Mutating an antibody against a Neisseria YcbK family protein

The target is a YcbK family protein from Neisseria: MSIYRPVSRERKNIKFFADGQYIQEGYKALCWMMRDVVDNHQMHAININLINLLFAQQQYLRDLGRPNPELVLHSGFRTRRHNDSLEGAAKNSQHLSGNAGDFHIERASLSELAALARRFRVGGIGIYPTFIHNDIGVYREWRK

The starting antibody Fv, numbered sequentially along each chain: VH: EVQLVESGGGLVQPGGSLRLSCAASGFSIRFMDIHWVRQAPGKGLEWVGWIFGYLGRKDYADSVKGRFTISADTSKNTAYLQMNSLRAEDTAVYYCARDNGWGFYWGQGTLVTVSS VL: DIQMTQSPSSLSASVGDRVTITCRASQDIEKLLAWYQQKPGKAPKLLIYSASTLQSGVPSRFSGSGSGTDFTLTISSLQPEDFATYYCQQLLSPPFTFGQGTKVEIK

Predicted complex (target, then binder):
């Protein structure tokens, strides 16, 4: 999984699945990348279904022939304190449980990412001016 | 390099059943959607249904819902169209397709003829 | 279901002509529209995806435009190999419906 976290300026290519099995060191590395950087680098277990959903979108674009579809993660896990400080954030945000990611992918438009997320039909799809929100909650869609 | 090859078409009586195969190469169907589209002789294109290989989501056109079933075997990189309770109006060339960035990449098609 | 309406259903044109085919969706489909060319006995061939992006290997005389509900395929200078049937398709949501087709014939 090719991932960049702008707020920490960390860029990594993490292998978390190979030969039919999850790789624990890769999973831990993704949990680090998706941590709450703003709130003292606090970590939380990230739902593997979220990781699979984000990777599936990357892989879909890669299989279309889009080179290096790097996932730019704007927000992953958020602590209660951090989440409550954000204007417009839901009180029971899926970010609190490691179930949500706010991201864009360099080789796709936001319209393309929204269309792809609708095909998965897994959880929430938030369409924002600079990123897409995906989560593992109830299927729903909103635009800001 | 991307290739889709349909097989299993032929002549079948009304009320019969037939299973079509779509063998994929050059990509994994695990993460891609596979579609079936048909074209009756001298007519336009009709979307039949799809399978979303990662999550197994399926949808069908109303004209075939309840009679046709789409499945996939990711270990064989092959999708299937099981057609039951066939009718004369199901006579068509059947294509499998992959979405190629909001546009289809097509197989060659296989002919299904439903006739007494 | 999203309905796709093509216009015209057929047209006659001469080599070198500018040809315009339109496609209208029954609801907003953003830019999630494809154009295909089909010759007799062959599978459809992708020309344009995402409303306006030319597929690799397709001649530059083909172009697509539009968003929302109204879309256009243009052939700037018709060539002998362009006599075919053309289809639009929406890719917003299932069922992923096609237009009825436009047959382009030699005059």
């Amino acid at each position: 999984m090719s991932i960049y976290r702008p707020v920490s300026r960390e860029r990594k290519n993490i292998k978390f699945f190979a030969d039919g099995q999850y790789i624990q060191e890769g999973y831990k590395a993704l949990c680090w990348m998706m941590r709450d950087v703003v709130d003292n680098h606090q970590m939380h277990a990230i739902n593997i279904n979220l990781i699979n959903l984000l990777f599936a979108q990357q892989q879909y674009l890669r299989d279309l022939g889009r080179p290096n579809p790097e996932l730019v993660l704007h927000s992953g896990f958020r602590t209660r304190r951090h989440n409550d400080s954000l204007e417009g954030a839901a009180k029971n945000s899926q970010h609190l449980s490691g179930n949500a990611g706010d991201f864009h992918i360099e080789r796709a438009s936001l319209s393309e990412l929204a269309a792809l997320a609708r095909r998965f039909r897994v959880g929430g799809i938030g369409i924002y001016p600079t990123f897409i929100h995906n989560d593992i909650g109830v299927y729903r869609e909103w635009r800001k | 390099e991307v290739q889709l090859v349909e097989s299993g078409g032929g002549l079948v009586q009304p009320g019969g059943s037939l299973r079509l195969s779509c063998a994929a190469s050059g990509f994994s169907i695990r993460f891609m959607d596979i579609h079936w589209v048909r074209q009756a002789p001298g007519k336009g294109l009709e979307w039949v249904g799809w399978i979303f290989g990662y999550l197994g989501r399926k949808d069908y056109a109303d004209s075939v819902k309840g009679r046709f079933t789409i499945s996939a075997d990711t270990s064989k990189n092959t999708a299937y169209l099981q057609m039951n309770s066939l009718r004369a109006e199901d006579t068509a060339v059947y294509y499998c397709a992959r979405d190629n960035g909001w546009g289809f990449y097509w197989g060659q098609g296989t002919l299904v003829t439903v006739s007494s | 279901d999203i309905q796709m309406t093509q216009s015209p259903s057929s047209l006659s044109a001469s080599v070198g002509d500018r040809v315009t085919i339109t496609c209208r969706a029954s609801q907003d489909i953003e830019k999630l529209l494809a154009w295909y060319q089909q010759k007799p006995g062959k599978a459809p061939k992708l020309l344009i995806y995402s409303a306006s992006t030319l597929q690799s290997g397709v001649p530059s005389r083909f172009s697509g435009s539009g968003s929302g509900t109204d879309f256009t395929l243009t052939i700037s200078s018709l060539q002998p190999e362009d006599f075919a049937t053309y289809y639009c398709q929406q890719l917003l949501s299932p069922p992923f419906t096609f237009g009825q087709g436009t047959k382009v014939e030699i005059k």

Every structure and binding effect here is a computational prediction rather than a measurement.

1. In the heavy-chain Met32Lys and Trp102Leu variant, the binder's predicted hold on the target is far weaker. Met32 originally rests against the target's Tyr60 and Asp63, and Trp102 against its Glu112 and Ala115. The variant has no reliable pose, and neither mutation can be blamed individually.

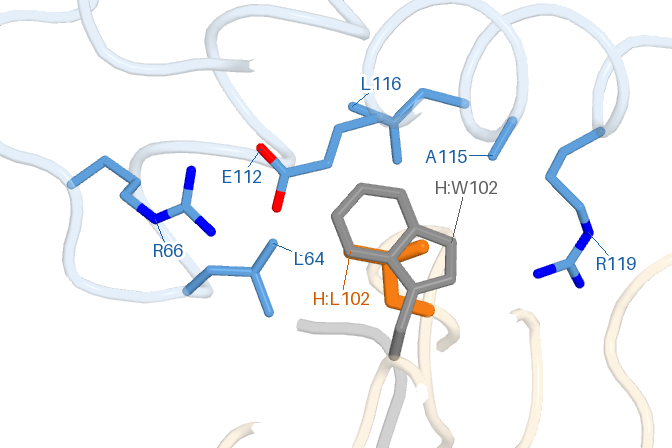
Heavy-chain Trp102Leu near the target's Glu112, Ala115 and Leu116, with the old side chain gray, the new one orange and target residues blue. In every panel, a dashed line is a polar contact in that particular model; the description keeps to bonds found in a majority of the models.

2. Predicted affinity for heavy-chain Phe31Tyr with light-chain Leu32Glu: badly compromised. Phe31 contacts the target's Ala56 and Gln59, and Leu32 its Ala115. Both mutations add polarity beside an alanine, which may be costly, but no trustworthy pose emerges to check this.

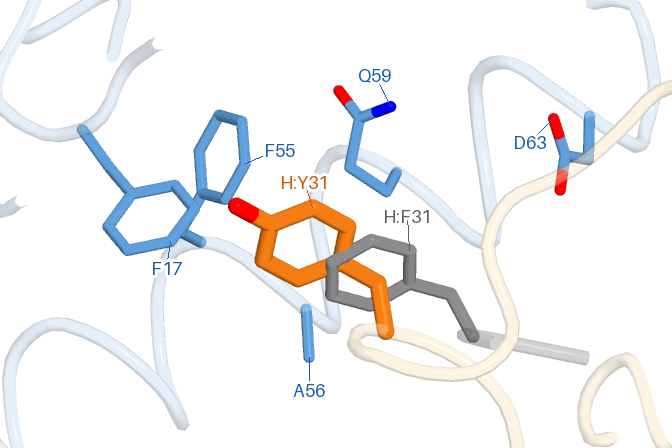
Heavy-chain Phe31Tyr near the target's Phe55, Ala56 and Gln59.

3. Adding light-chain Leu92Phe and Ser93Asp should make binding tighter. Leu92 only grazes the target's Arg118, whereas Phe92 packs against it. Ser93 has no lasting contact, while Asp93 brushes the target's Arg118 and Arg121. An aromatic face and a negative charge both plausibly suit these arginines, and the pair enters the running best.

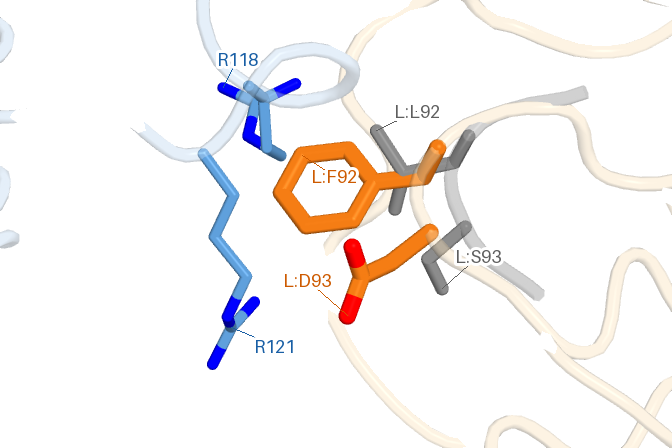
Light-chain Leu92Phe and Ser93Asp with the target's Arg118 and Arg121.

4. With heavy-chain Trp102Tyr, the modelled hold is much weaker. In the running best, Trp102 hydrogen-bonds to the target's Glu112 and lies against Glu112, Ala115, Leu116 and Arg119. Tyrosine yields no dependable pose, perhaps because its smaller ring cannot cover the same surface.

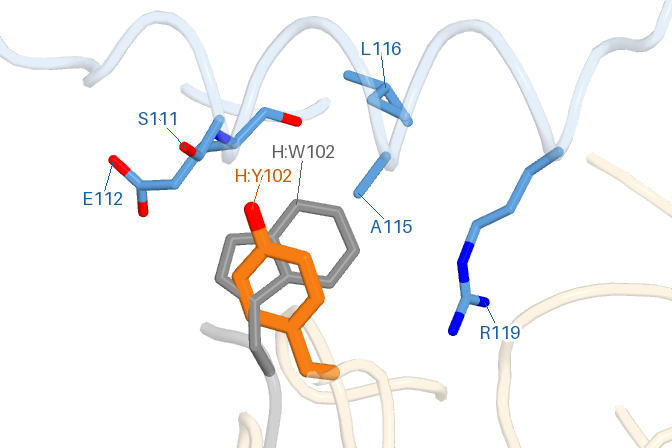
Heavy-chain Trp102Tyr near the target's Glu112, Ala115, Leu116 and Arg119.

5. Expected affinity for heavy-chain Phe52Ile with Arg98Phe: sharply reduced. Phe52 nestles among the target's Tyr60, Leu116, Arg119 and Phe120, while Arg98 just reaches its Asp63 and Leu64. Losing the well-packed ring is a plausible cause, but the mutations come together and the pose is uncertain.

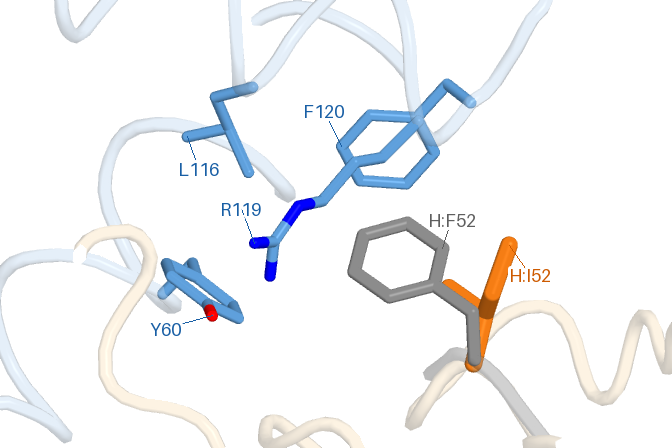
Heavy-chain Phe52Ile, laid onto the earlier design's pose, with the target's Tyr60, Leu116, Arg119 and Phe120.

6. Adding heavy-chain Phe52Tyr and Arg57Asn is predicted to tighten binding. Tyr52 keeps the target's Tyr60 and Phe120, trading Leu116 and Arg119 for Ala56. Arg57 hydrogen-bonds to the target backbone at Arg118 and Arg119 but sits beside the like-charged Arg121. Neutral Asn57 bonds to the backbone of the target's Phe120 instead, probably easing repulsion. Heavy-chain Tyr54 and Leu55 also gain packing, and both mutations join the running best.

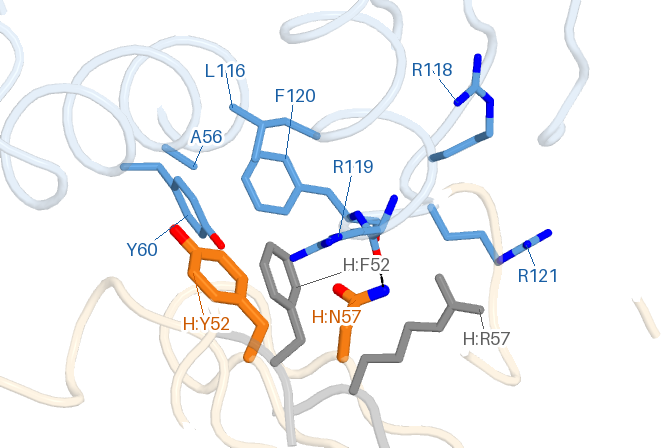
Heavy-chain Phe52Tyr and Arg57Asn with the target's Ala56, Tyr60, Phe120 and Arg121.

7. In the heavy-chain Met32Arg variant, the computed hold is weaker. Methionine packs against the target's Tyr60, Asp63 and Leu64, while arginine offers only a hydrogen bond to the Asp63 backbone. That bond apparently cannot replace the nonpolar contact.

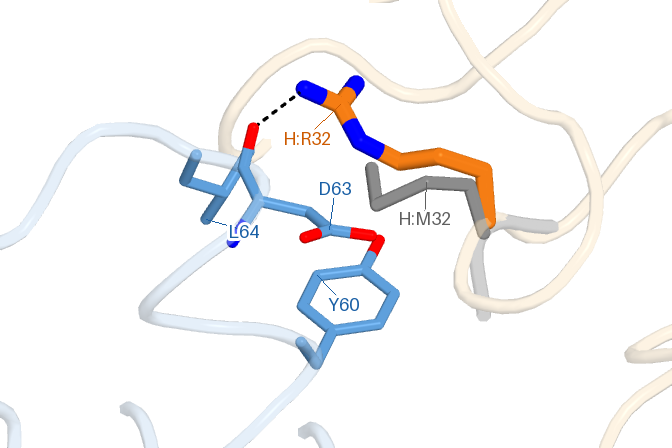
Heavy-chain Met32Arg with the target's Tyr60, Asp63 and Leu64.

8. Predicted affinity for heavy-chain Tyr52Phe: greatly diminished. This reversal removes only a hydroxyl, and the ring still meets the target's Tyr60 and Phe120 but loses Ala56. Tyrosine seems to matter in this setting, though so small a contact change hardly explains so large a drop.

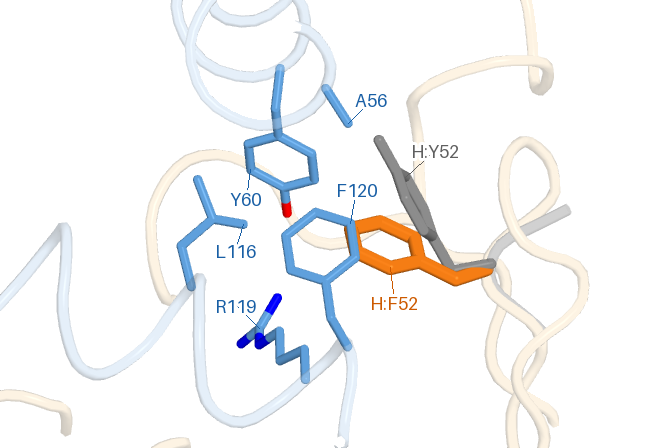
Heavy-chain Tyr52Phe with the target's Ala56, Tyr60 and Phe120.

9. Adding heavy-chain Gly101Leu should make binding weaker. Glycine skims the target's Leu64, whereas leucine presses against its Tyr60, Leu64 and Leu116. Neighboring heavy-chain Trp102 loses its own contact with Leu116, so the added bulk may partly displace existing packing.

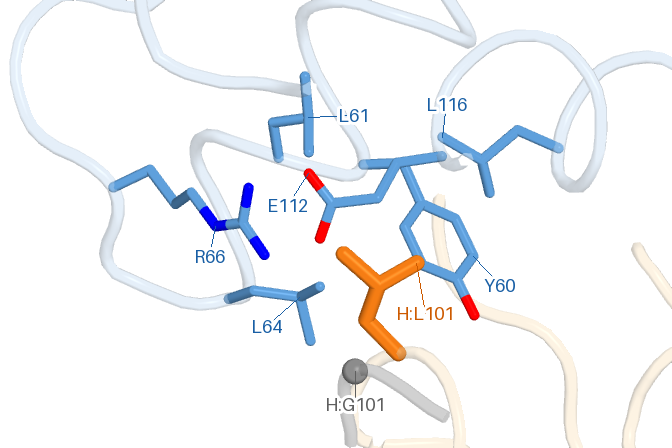
Heavy-chain Gly101Leu with the target's Tyr60, Leu64 and Leu116.

10. With heavy-chain Met32Arg and Trp102Tyr, the predicted hold is far weaker. The mutations replace the methionine beside the target's Tyr60 and the tryptophan beside its Glu112, and no credible pose results. Each is also unfavorable alone.

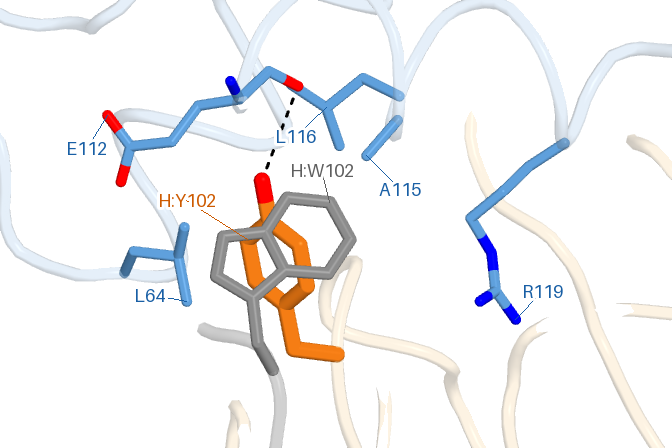
Heavy-chain Trp102Tyr near the target's Leu64, Glu112 and Leu116.

11. Computed affinity for light-chain Pro94Leu: improved. Proline makes only glancing contact with the target's Arg121, and leucine with its Arg119. The gains lie next door, where light-chain Phe92 forms a backbone hydrogen bond to the target's Arg118 and Asp93 packs against that arginine, although light-chain Glu30 loses its salt bridge to it. Removing proline may let the loop settle more comfortably. Leu94 stays in the running best.

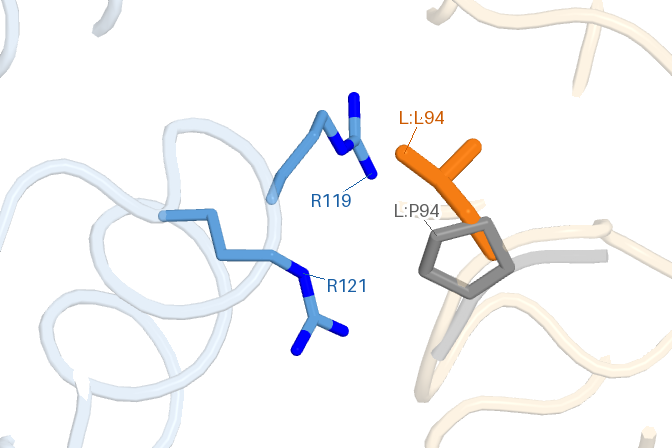
Light-chain Pro94Leu with the target's Arg119 and Arg121.

12. Adding heavy-chain Asp33Val is expected to make binding much weaker. Aspartate hydrogen-bonds to the target's Tyr60 and forms a salt bridge with its Arg119. Valine bonds to Tyr60 through its backbone and touches the target's Arg119 and Phe120, but cannot balance the charge. The pose shifts, and heavy-chain Met32 loses the target's Asp63 and Leu64, suggesting that aspartate helps position the binder.

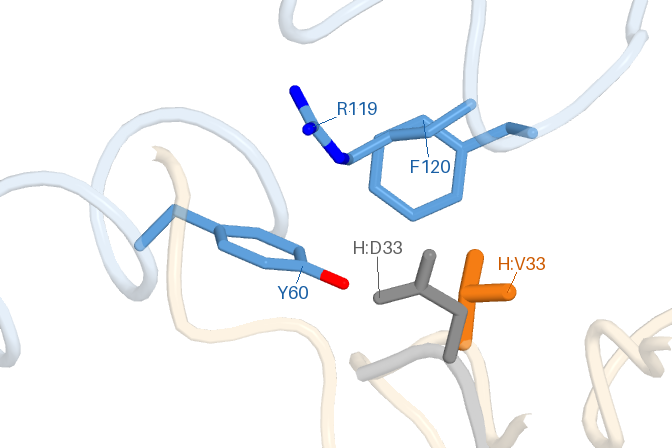
Heavy-chain Asp33Val, with the old binder laid onto the new pose, beside the target's Tyr60, Arg119 and Phe120.

13. In the heavy-chain Phe31Leu and Trp102Tyr variant, the modelled hold is far weaker. Phe31 lies against the target's Phe55 and Gln59 in the running best, but the variant has no convincing pose. Since Trp102Tyr alone is so damaging, this says little about Leu31.

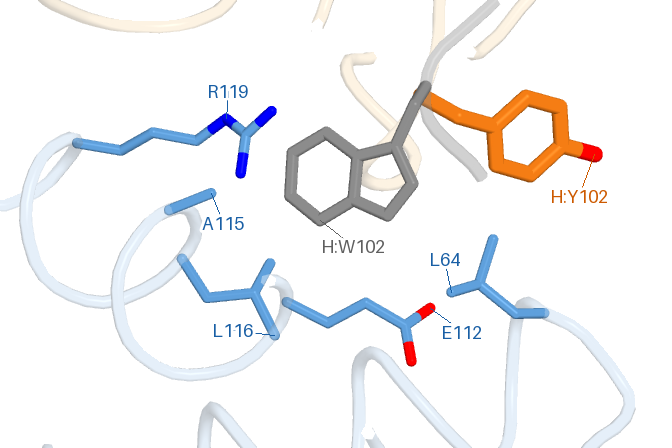
Heavy-chain Trp102Tyr near the target's Glu112, Ala115 and Leu116.

14. Predicted affinity for heavy-chain Trp102Tyr with light-chain Leu32Phe: severely compromised. Phe32 packs against the target's Ser111 and Ala115, where leucine only skirts Ala115 and Arg118. Tyr102 hydrogen-bonds to the target's Arg66 and Glu112 but gives up tryptophan's packing on Ala115, Leu116 and Arg119. Heavy-chain Asp33 also loses its salt bridge to Arg119, and the new contacts apparently fall short of compensating.

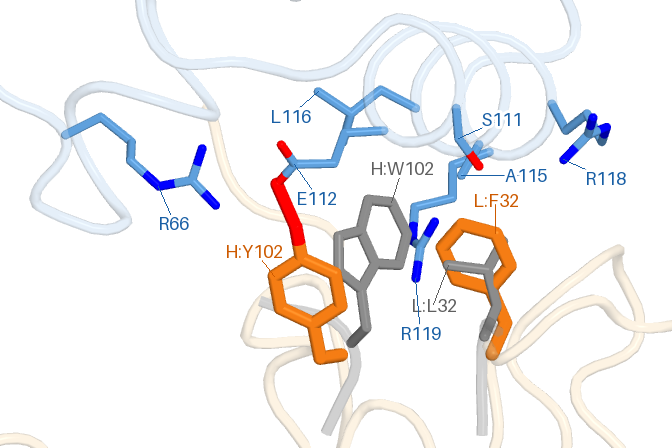
Heavy-chain Trp102Tyr and light-chain Leu32Phe with the target's Arg66, Ser111, Glu112 and Ala115.

15. Adding heavy-chain Met32Arg and Asp33Val should weaken binding. In a shifted pose, Arg32 keeps methionine's contact with the target's Tyr60, loses Leu64 and forms a salt bridge with Asp63. Val33 again lacks the bridge to the target's Arg119. The new charge pair may be why the predicted loss is milder than with Asp33Val alone.

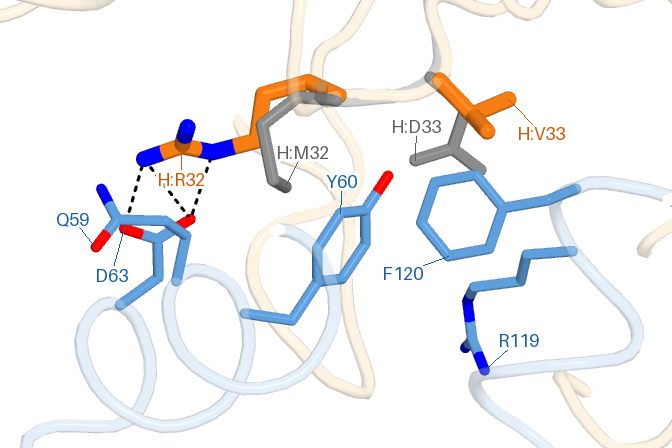
Heavy-chain Met32Arg and Asp33Val, with the old binder laid onto the new pose, beside the target's Tyr60, Asp63 and Arg119.

16. With heavy-chain Tyr52Phe and Gly101Leu, the predicted hold is about the same, and the running best stands. Phe52 here retains tyrosine's contacts with the target's Ala56, Tyr60 and Phe120. Leu101 reaches the target's Tyr60, Glu112 and Leu116, again at the expense of heavy-chain Trp102's contact with Leu116. Each mutation was unfavorable alone, before light-chain Leu94 arrived, so their effects seem to depend on context in ways the contacts do not fully explain.

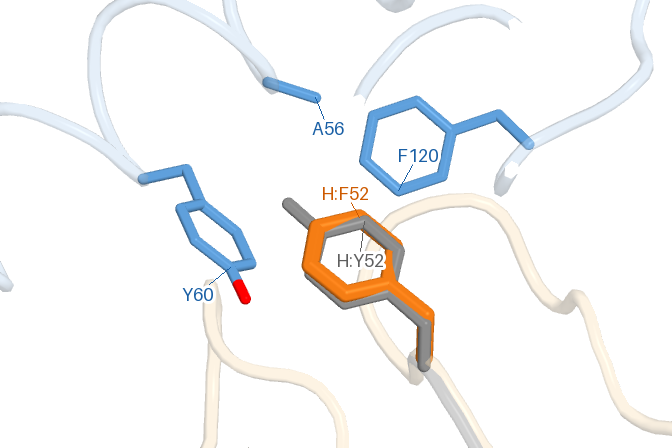
Heavy-chain Tyr52Phe with the target's Ala56, Tyr60 and Phe120.

17. Expected affinity for heavy-chain Trp102Tyr on the current running best: far lower. Tyrosine packs against and hydrogen-bonds to the target's Arg66 and Glu112, abandoning Ala115, Leu116 and Arg119. With no other mutation involved, this points to tryptophan's broad coverage of the helix being worth more than an extra polar bond.

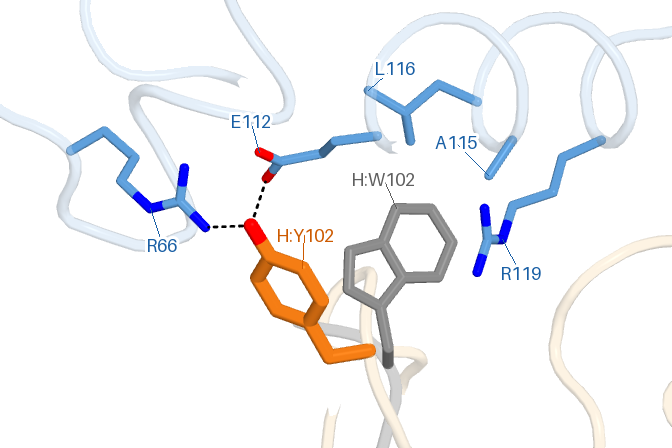
Heavy-chain Trp102Tyr with the target's Arg66, Glu112, Ala115, Leu116 and Arg119.

The best design overall is variant 11, which carries heavy-chain Phe52Tyr and Arg57Asn with light-chain Leu92Phe, Ser93Asp and Pro94Leu. It is predicted to bind far better than the start, with a confidently modelled interface.

Its sequence is: VH: EVQLVESGGGLVQPGGSLRLSCAASGFSIRFMDIHWVRQAPGKGLEWVGWIYGYLGNKDYADSVKGRFTISADTSKNTAYLQMNSLRAEDTAVYYCARDNGWGFYWGQGTLVTVSS VL: DIQMTQSPSSLSASVGDRVTITCRASQDIEKLLAWYQQKPGKAPKLLIYSASTLQSGVPSRFSGSGSGTDFTLTISSLQPEDFATYYCQQLFDLPFTFGQGTKVEIK

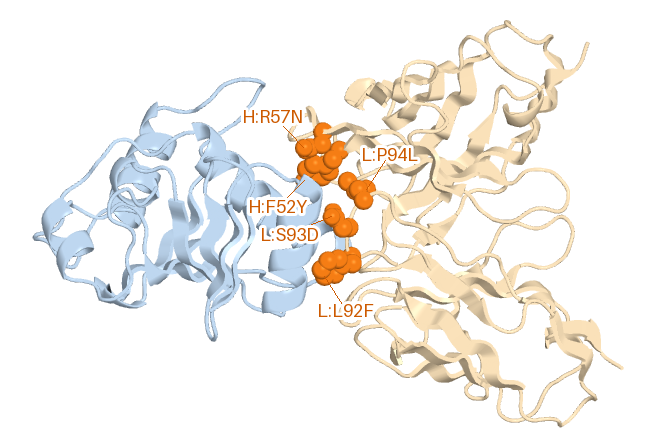
The whole final complex, with the target pale blue, the binder pale orange and side chains that differ from the start as orange spheres.

For this target, the predictions favor broad packing on its two helical stretches. Heavy-chain position 102 wants tryptophan across the target's Glu112, Ala115, Leu116 and Arg119. Heavy-chain 52 suits an aromatic ring, most dependably tyrosine, among the target's Ala56, Tyr60 and Phe120, and heavy-chain 32 prefers methionine against its Tyr60 and Leu64.

Around the target's arginines, the predictions favor acidic, aromatic or neutral partners. Heavy-chain Asp33 and Asp99 pair with Arg119, while light-chain Phe92 covers Arg118 and Asp93 pairs with Arg121 in the final model. Asparagine fits at heavy-chain 57 and leucine at light-chain 94, though only the leucine's benefit is isolated.

The changes to avoid, by these predictions, are in the heavy chain: shrinking Trp102, removing the acid at 33, placing a positive charge at 32, or adding leucine alone at 101.